# Reshaping a nanobody against a Bilophila Gp49 family protein

The target, a Gp49 family protein from Bilophila (possibly a single domain of it): MSDLKTYIGVKRIQAEPQERNGKPGYRVIYGPDGYESWSPKDVFEAAYLPISRPDRLMVDDINDFINASDVHVEKRGEKSTLVEIEFPTGWKDYEVSSCVDPANYDEELGKQYALANIASRLWKTLGFVLQWADHGLKTT

The starting nanobody: QVQLVESGGGLVQAGGSLRLSCAASGSDISKYHMGWYRQAPGKQRELVAAISTKGRTLYADSVKGRFTLSRDNAKNTVYLQMNSLKPEDTAVYYCNVLLRFEYWGQGTQVTVSS

Co-folded model of the target and the binder:
Amino acid sequence: MSDLKTYIGVKRIQAEPQERNGKPGYRVIYGPDGYESWSPKDVFEAAYLPISRPDRLMVDDINDFINASDVHVEKRGEKSTLVEIEFPTGWKDYEVSSCVDPANYDEELGKQYALANIASRLWKTLGFVLQWADHGLKTT
Amino acid sequence: QVQLVESGGGLVQAGGSLRLSCAASGSDISKYHMGWYRQAPGKQRELVAAISTKGRTLYADSVKGRFTLSRDNAKNTVYLQMNSLKPEDTAVYYCNVLLRFEYWGQGTQVTVSS
Repeated sequence: MSDLKTYIGVKRIQAEPQERNGKPGYRVIYGPDGYESWSPKDVFEAAYLPISRPDRLMVDDINDFINASDVHVEKRGEKSTLVEIEFPTGWKDYEVSSCVDPANYDEELGKQYALANIASRLWKTLGFVLQWADHGLKTT
Repeated sequence: QVQLVESGGGLVQAGGSLRLSCAASGSDISKYHMGWYRQAPGKQRELVAAISTKGRTLYADSVKGRFTLSRDNAKNTVYLQMNSLKPEDTAVYYCNVLLRFEYWGQGTQVTVSS
């Protein structure tokens, strides 16, 4: 009889590019005890994104995350811009911007307005992830 | 690099009006989409109005019909006319280039009393 339980966790690591046996990959360093492994490039890049500082999110990190996302922009009716964003995790977010007078419609402004609102939420989401990766869970 | 100074805030009774100004220096703002944001105590900063390089405008639903955003490129300045003010409009108001997050002015306090 199995006693397996499901767990999730997040971690912050350090890594550098390193070829091994003619294959591109990364040398990966875990935690303060310096445990090392090697990861193939495609495996590593599916699991990790760089951050600009080890202990906090910077504006460049948010912009990089958005720039790595798939953005779809669609006019809806005479005066609305729908933005769908799919983050590198596959999670989606949506925003709609609308003008009052159709003569004020501007797709690029509507897109940037919507992305500004998405970015504000993303600060919160990624800040939560970084806090967990950096500090783990509190023990009582 | 664009430096931005907000002004025109103050204390006003509900139903009143204020006109905020955003004076820019160090760069020509005619090249940029500009936005007004606000932040109430304990809340996230939110975008309330944006104006394109061509003068087209968008507003958050909470301020549509009450706020009017304009730009005067000759004076390198953006204005936010706020009418029919409500207590819920109480916040520090900031202007910025749209999607710029790393540089903020001190903002201007708007307080609406009932």

The site centered on a helical stretch of the target bearing Leu109, Gln112, Tyr113 and Ala116. In the starting design, the nanobody's CDR2 and nearby framework covered Leu109 and Tyr113 and reached the segment from Asn104 to Asp106. CDR1 also met Leu109, while CDR3 lay against Gln112 and Ala116 and extended to Val59 on another helix.

All structures here were computed, and every statement about binding is a prediction from a modelled interface, not a measurement. Residues are numbered sequentially along each chain, without an antibody numbering scheme. Each mutant was built from, and compared with, the current lead, meaning the best design up to that point.

## Around the target's Leu109 and Tyr113

With H33W, in CDR1, predicted binding was weaker. The binder's His33 had rested against the target's Leu109, whereas the tryptophan mutant could not be placed reliably on the target. An indole is considerably larger than an imidazole and probably lacked room beside the helix. The starting design remained the current lead.

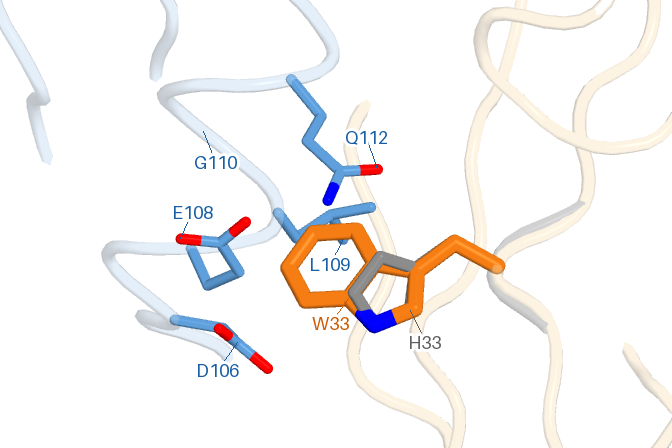
H33W laid onto the earlier design's pose near target Glu108, Leu109 and Gln112, with the old side chain gray, the new one orange and target residues blue. In every panel, a dashed line is a polar contact in that particular model; the description keeps to bonds found in a majority of the models.

Y59G, in CDR2, improved the modelled interface and became the current lead. The binder's Tyr59 had only grazed the target's Ser98 and Tyr113, and glycine did the same, while neighboring Leu58 lost its contact with Ser98. These contacts did not explain the gain.

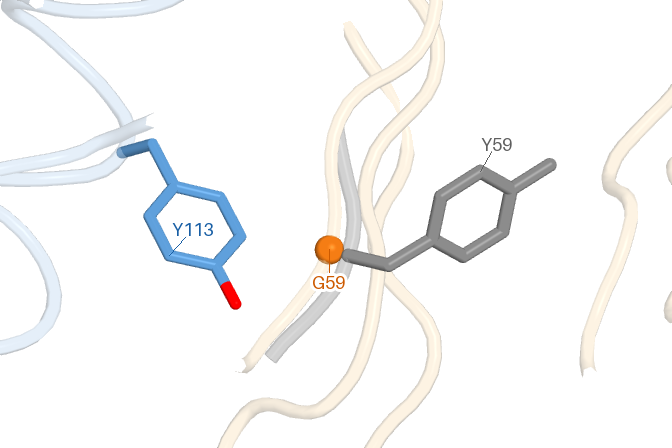
Y59G beside target Tyr113.

The CDR2 swap A50S was computed to be highly unfavorable and was dropped. The methyl group of the binder's Ala50 had sat against the target's Tyr113, but serine left the binding pose uncertain. A hydroxyl buried against a nonpolar surface gives up its water without gaining a partner, which may explain why so small a change cost so much.

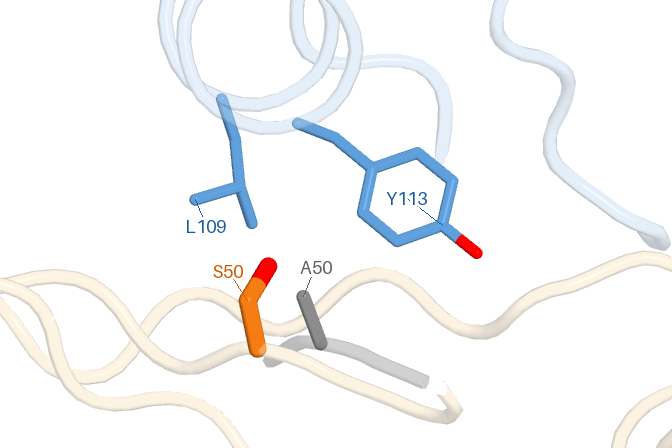
A50S with target Leu109 and Tyr113.

H33N, back in CDR1, was expected to be a stronger binder. In the current lead, His33 touched the target's Leu109 and Gln112. Asparagine kept the Leu109 contact and formed a hydrogen bond with Gln112, and the binder's framework Leu47 gained a backbone hydrogen bond to target Tyr113. A compact amide seemed well suited to a spot between a leucine and a glutamine. The swap was carried forward alongside Y59G.

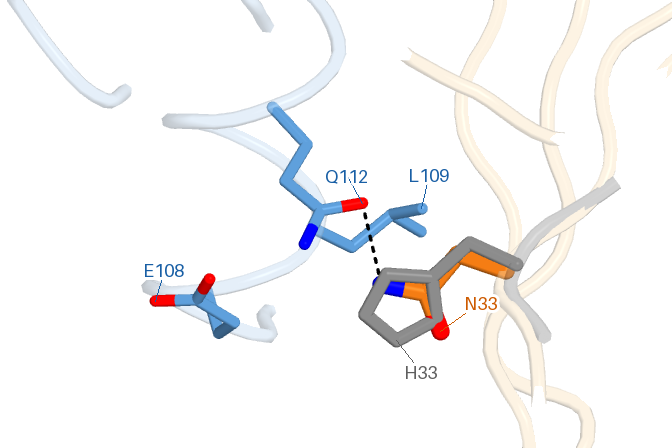
H33N among target Glu108, Leu109 and Gln112.

## CDR2 and the segment around the target's Asn104

Predicted binding became much weaker with R56E. The binder's Arg56 had lain along the target's Asn104 and Asp106 and donated a hydrogen bond to the backbone of Tyr105. With glutamate, no dependable pose emerged. A carboxylate cannot donate that bond and would bring negative charge toward Asp106, both plausible reasons for the loss. Arginine stayed.

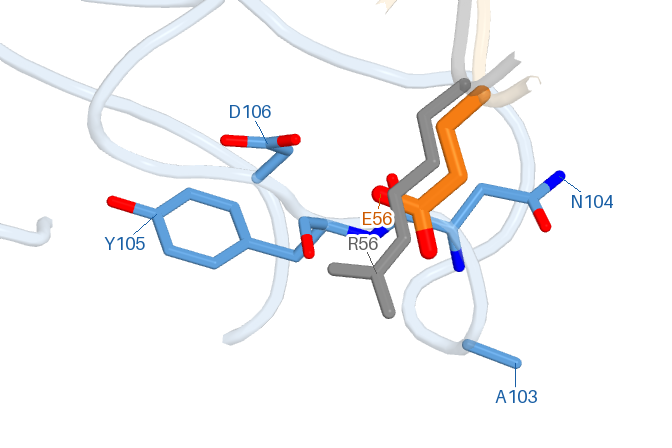
R56E beside the target segment from Ala103 to Asp106.

T57V, one position along, was predicted to be harmless but brought no gain, so it was not adopted. Threonine and valine both made a backbone hydrogen bond to the target's Asn104. Their shapes are similar, and the threonine hydroxyl apparently mattered little.

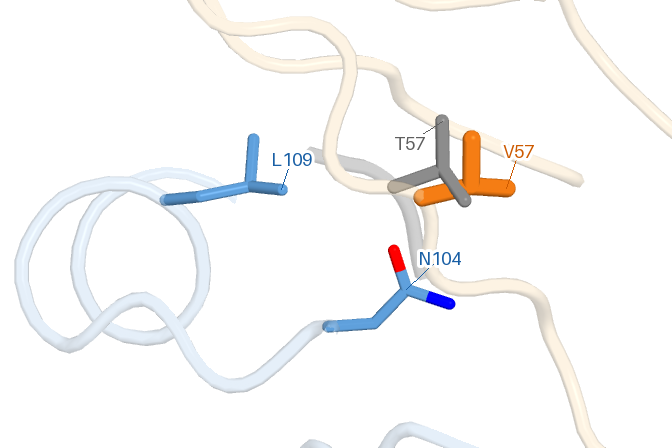
T57V with target Asn104 and Leu109.

Under the triple CDR2 swap A50S/L58Y/G59K, the modelled interface deteriorated sharply. The binder's Ala50 had contacted the target's Tyr113, Leu58 had nestled among Cys99, Leu109 and Tyr113, and Gly59 had been peripheral. The mutant had no trustworthy placement and was discarded. Tyrosine might have crowded the space that leucine filled, but A50S had been very damaging by itself, so neither of the other swaps could be judged.

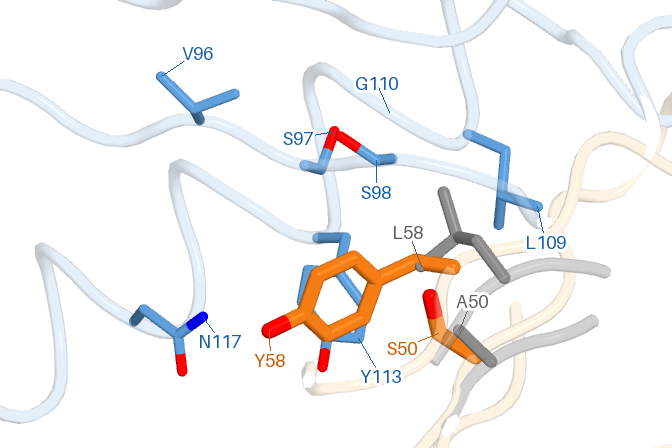
L58Y and A50S laid onto the earlier design's pose, near target Ser98, Leu109 and Tyr113.

I51A was predicted to be harmful and was left behind. Isoleucine and alanine at this CDR2 position both merely brushed the target's Leu109, so direct contacts offered no explanation. This isoleucine usually points into a nanobody's core, and shortening it may have loosened the support beneath the loop.

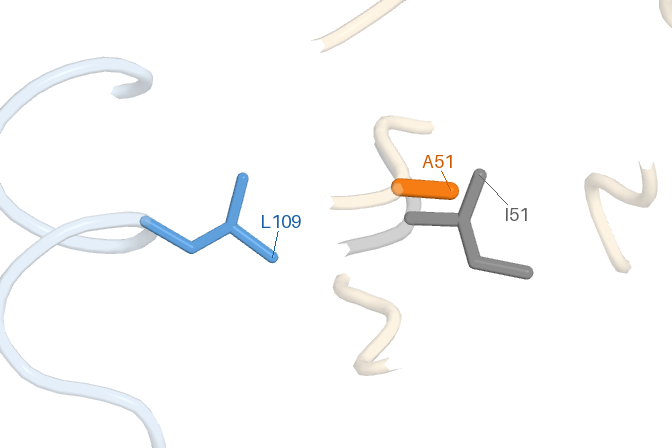
I51A near target Leu109.

Restoring the original tyrosine with G59Y left predicted binding about the same. The ring only skimmed the target's Tyr113. The binder's Leu58 regained its contact with target Ser98, while Leu47 lost its backbone hydrogen bond to Tyr113. Glycine was retained, although its earlier advantage was not evident now that Asn33 was present.

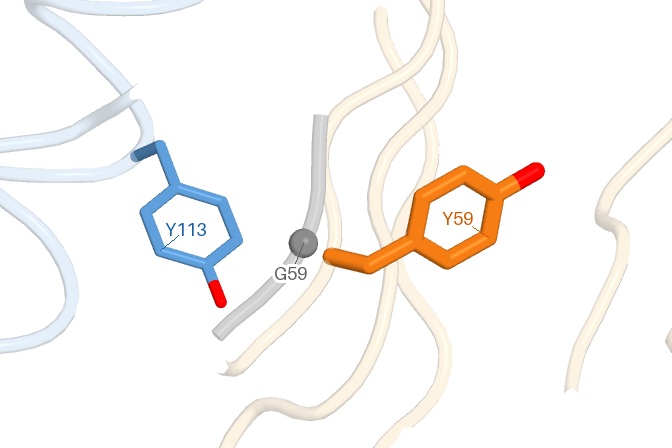
G59Y beside target Tyr113.

## Across the CDR loops

N33L/T57Q/L99Y, with a swap in each CDR, was computed to be neutral. Leu33 traded the asparagine's hydrogen bond for close contact with the target's Glu108, Leu109 and Gln112. Gln57 kept the backbone bond to target Asn104, again suggesting that this side chain mattered little. In CDR3, Leu99 had lain against target Gln112, Leu115 and Ala116, whereas tyrosine made only glancing contact with Asn63 and Gln112. Gains and losses may have cancelled, and the current lead was unchanged.

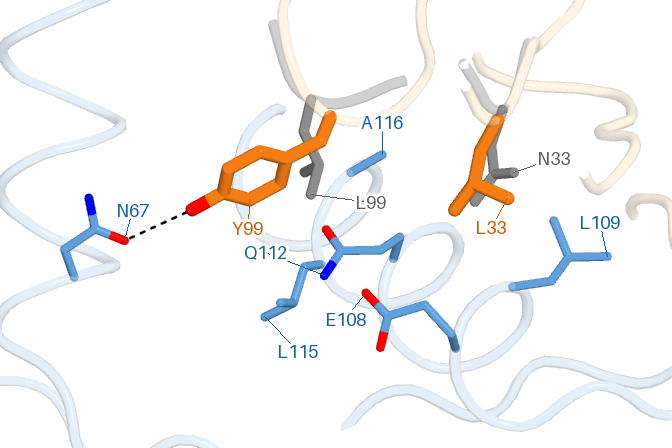
L99Y and N33L with target Glu108, Leu109, Gln112, Leu115 and Ala116.

S52E, in CDR2, was expected to be a far weaker binder and was rejected. In the current lead, Ser52 hydrogen-bonded to the target's Asp106 and touched Leu109. The glutamate mutant found no convincing pose. A longer, negatively charged side chain probably both crowded this spot and repelled the aspartate.

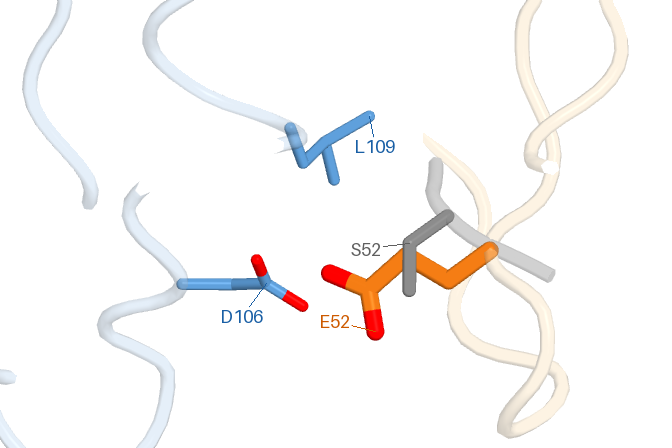
S52E with target Asp106 and Leu109.

A50S was then tried alone in the lead containing Asn33, and it was again predicted to be very harmful. The pose became unreliable once serine replaced the alanine against the target's Tyr113. The repeat strengthened the inference that this position called for a nonpolar surface, and alanine was kept.

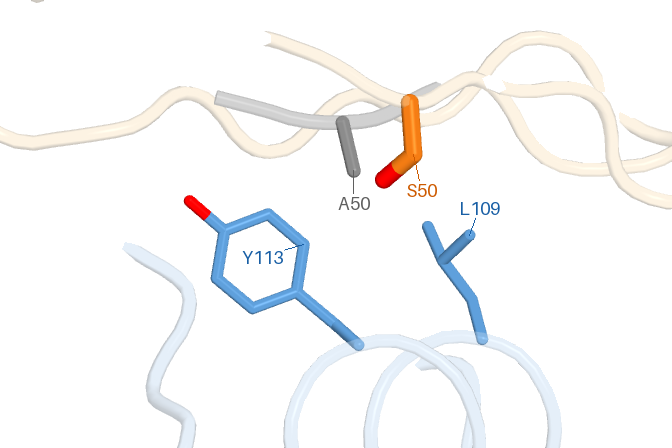
A50S next to target Leu109 and Tyr113.

For G55T/R56L/L99V, predicted binding was far weaker. In CDR2, Gly55 had sat at the fringe of the target's Asn104, with Arg56 bonded to the backbone of Tyr105. In CDR3, Leu99 had covered target Gln112, Leu115 and Ala116. The mutant could not be positioned with confidence and was set aside. Removing the charge and hydrogen-bond donors at position 56 was a plausible cause, consistent with R56E, but the other swaps could have contributed.

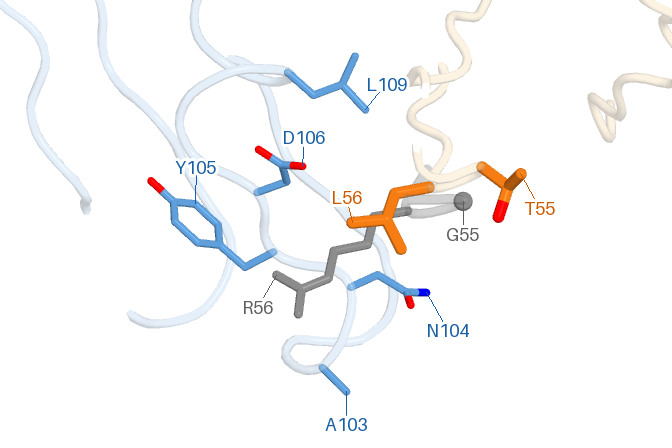
R56L and G55T near target Asn104, Tyr105 and Asp106.

The combination S52G/R56K/F101L was computed to be favorable. Gly52 gave up the serine's hydrogen bond to the target's Asp106 and retained only faint contact with Leu109. Lys56 still lay along target Asn104 and Asp106, but bonded to the backbone of Ala103 instead of Tyr105. In CDR3, Leu101 was as marginal to target Val59 as phenylalanine had been, while the binder's Leu99 gained a backbone hydrogen bond to target Asn63.

No single swap could be credited. Still, the result showed that the serine's bond was dispensable in this setting, and it fitted a preference for positive charge at position 56. All three swaps entered the current lead.

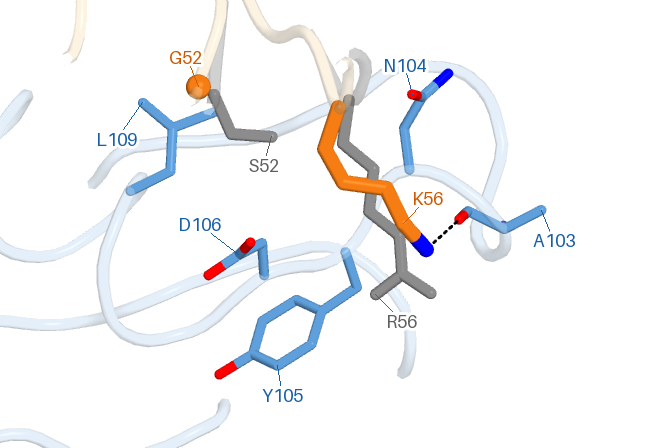
R56K and S52G with target Ala103, Asn104, Asp106 and Leu109.

G55S made no appreciable difference to the modelled interface. Like glycine, serine stayed at the edge of the target's Asn104, although the binder's Leu99 lost its contact with target Gln112. This CDR2 position apparently had room for a small polar group, but glycine was kept.

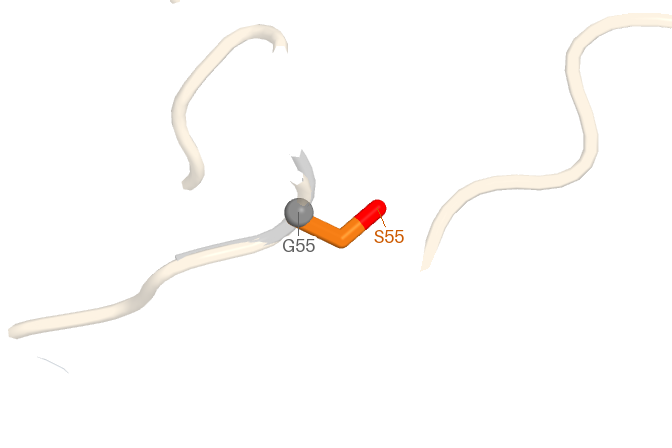
G55S, with no target residue close enough to be drawn.

## CDR3 and the target's helices

L99D was predicted to be helpful and became the current lead. The binder's Leu99 had contacted the target's Gln112, Leu115 and Ala116 and made a backbone hydrogen bond to Asn63. Aspartate kept only the Gln112 contact and came near target Glu108, a pairing of like charges that would ordinarily be a liability.

The surrounding changes were more suggestive. The binder's Leu101 now settled against target Val59 and made its own backbone hydrogen bond to Asn63. Meanwhile, binder Asn33 exchanged its hydrogen bond to Gln112 for simple contact, Lys64 left target Ser98, and Glu102 left Val59. The gain may therefore have come from a repositioned CDR3 more than from the aspartate's own contacts.

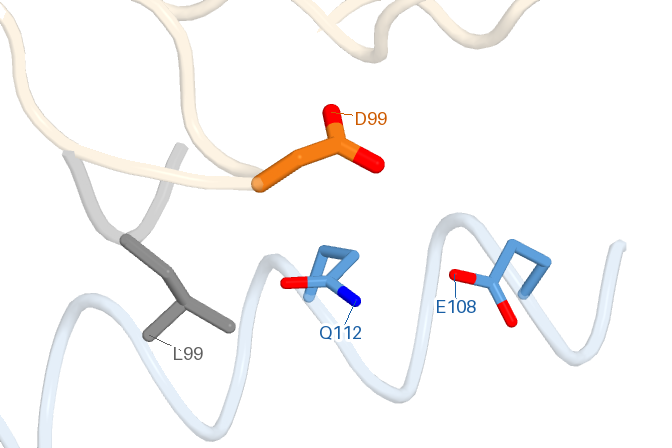
L99D with target Glu108 and Gln112, the old binder laid onto the new pose.

With D99Y, the modelled interface deteriorated greatly. Tyrosine removed the like-charge pairing and lay against the target's Gln112, Leu115 and Ala116, and the binder's Asn33 recovered its hydrogen bond to Gln112. However, binder Leu101 and Tyr103 both lost contact with target Val59. Tyrosine had been tolerated in an earlier triple mutant, before Leu101 was present, so its cost here probably lay in disturbing the newer CDR3 arrangement. Aspartate remained.

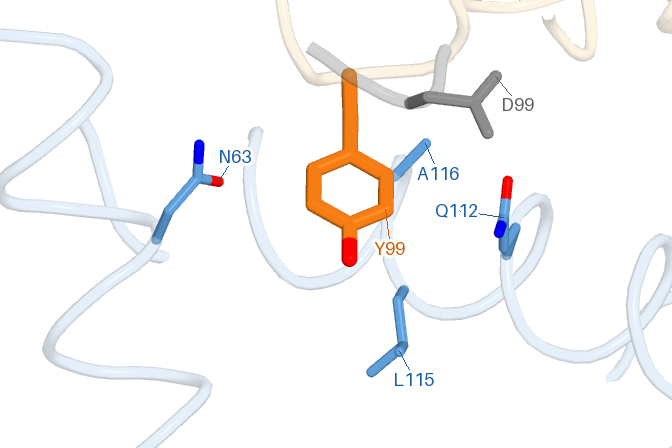
D99Y with target Asn63, Gln112, Leu115 and Ala116, the old binder laid onto the new pose.

The reversion L101F weakened predicted binding and was not kept. Leucine had contacted the target's Val59 and made a backbone hydrogen bond to Asn63. Phenylalanine lost both and lay against target Ala116 and Ala119 instead. This isolated a benefit of leucine in the presence of Asp99, perhaps because the smaller side chain let the loop sit closer to Val59.

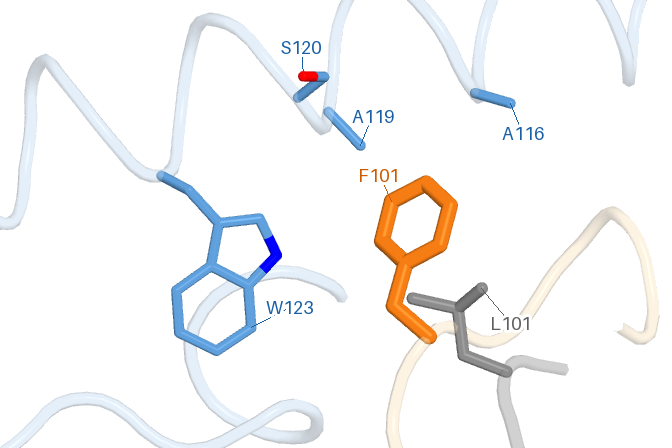
L101F with target Ala116, Ala119, Ser120 and Trp123, the old binder laid onto the new pose.

## What the target wanted from a binder

The best design carried H33N/S52G/R56K/Y59G/L99D/F101L. It had a confidently modelled interface and was expected to be a much stronger binder than the starting nanobody.

Its sequence: QVQLVESGGGLVQAGGSLRLSCAASGSDISKYNMGWYRQAPGKQRELVAAIGTKGKTLGADSVKGRFTLSRDNAKNTVYLQMNSLKPEDTAVYYCNVLDRLEYWGQGTQVTVSS

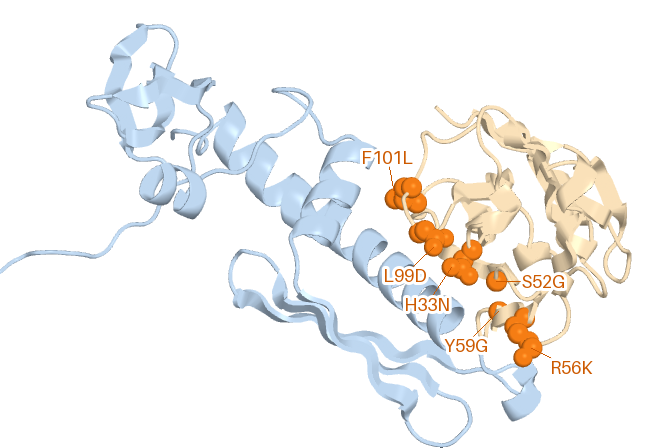
The whole final complex, with the target pale blue, the binder pale orange and side chains that differ from the start as orange spheres.

The predictions favored a nonpolar center over the target's Leu109 and Tyr113, supplied by the binder's Leu47, Ala50 and Leu58, with a backbone hydrogen bond from Ala60 to Tyr113. They also favored keeping Ile51, likely as internal support. Toward the target's Ala103 to Asp106, they favored a positively charged hydrogen-bond donor at binder position 56 and a very small residue at 52. At 33, beside target Leu109 and Gln112, a modest side chain such as asparagine fared well. Binder positions 55, 57 and 59 appeared more permissive.

In CDR3, the predictions favored Asp99 together with Leu101. In that arrangement, the binder's Leu98 and Asp99 met target Gln112, Leu101 engaged Val59 and Asn63, and Tyr103 contacted Met58 and Val59 while hydrogen-bonding to Asp60.

The modelled outcomes argued against serine at binder position 50, tryptophan at 33, and glutamate at 52 or 56, near the target's Asp106. Once CDR3 had settled against the target's Val59, they also argued against aromatic rings at 99 or 101, even where those rings found contacts of their own.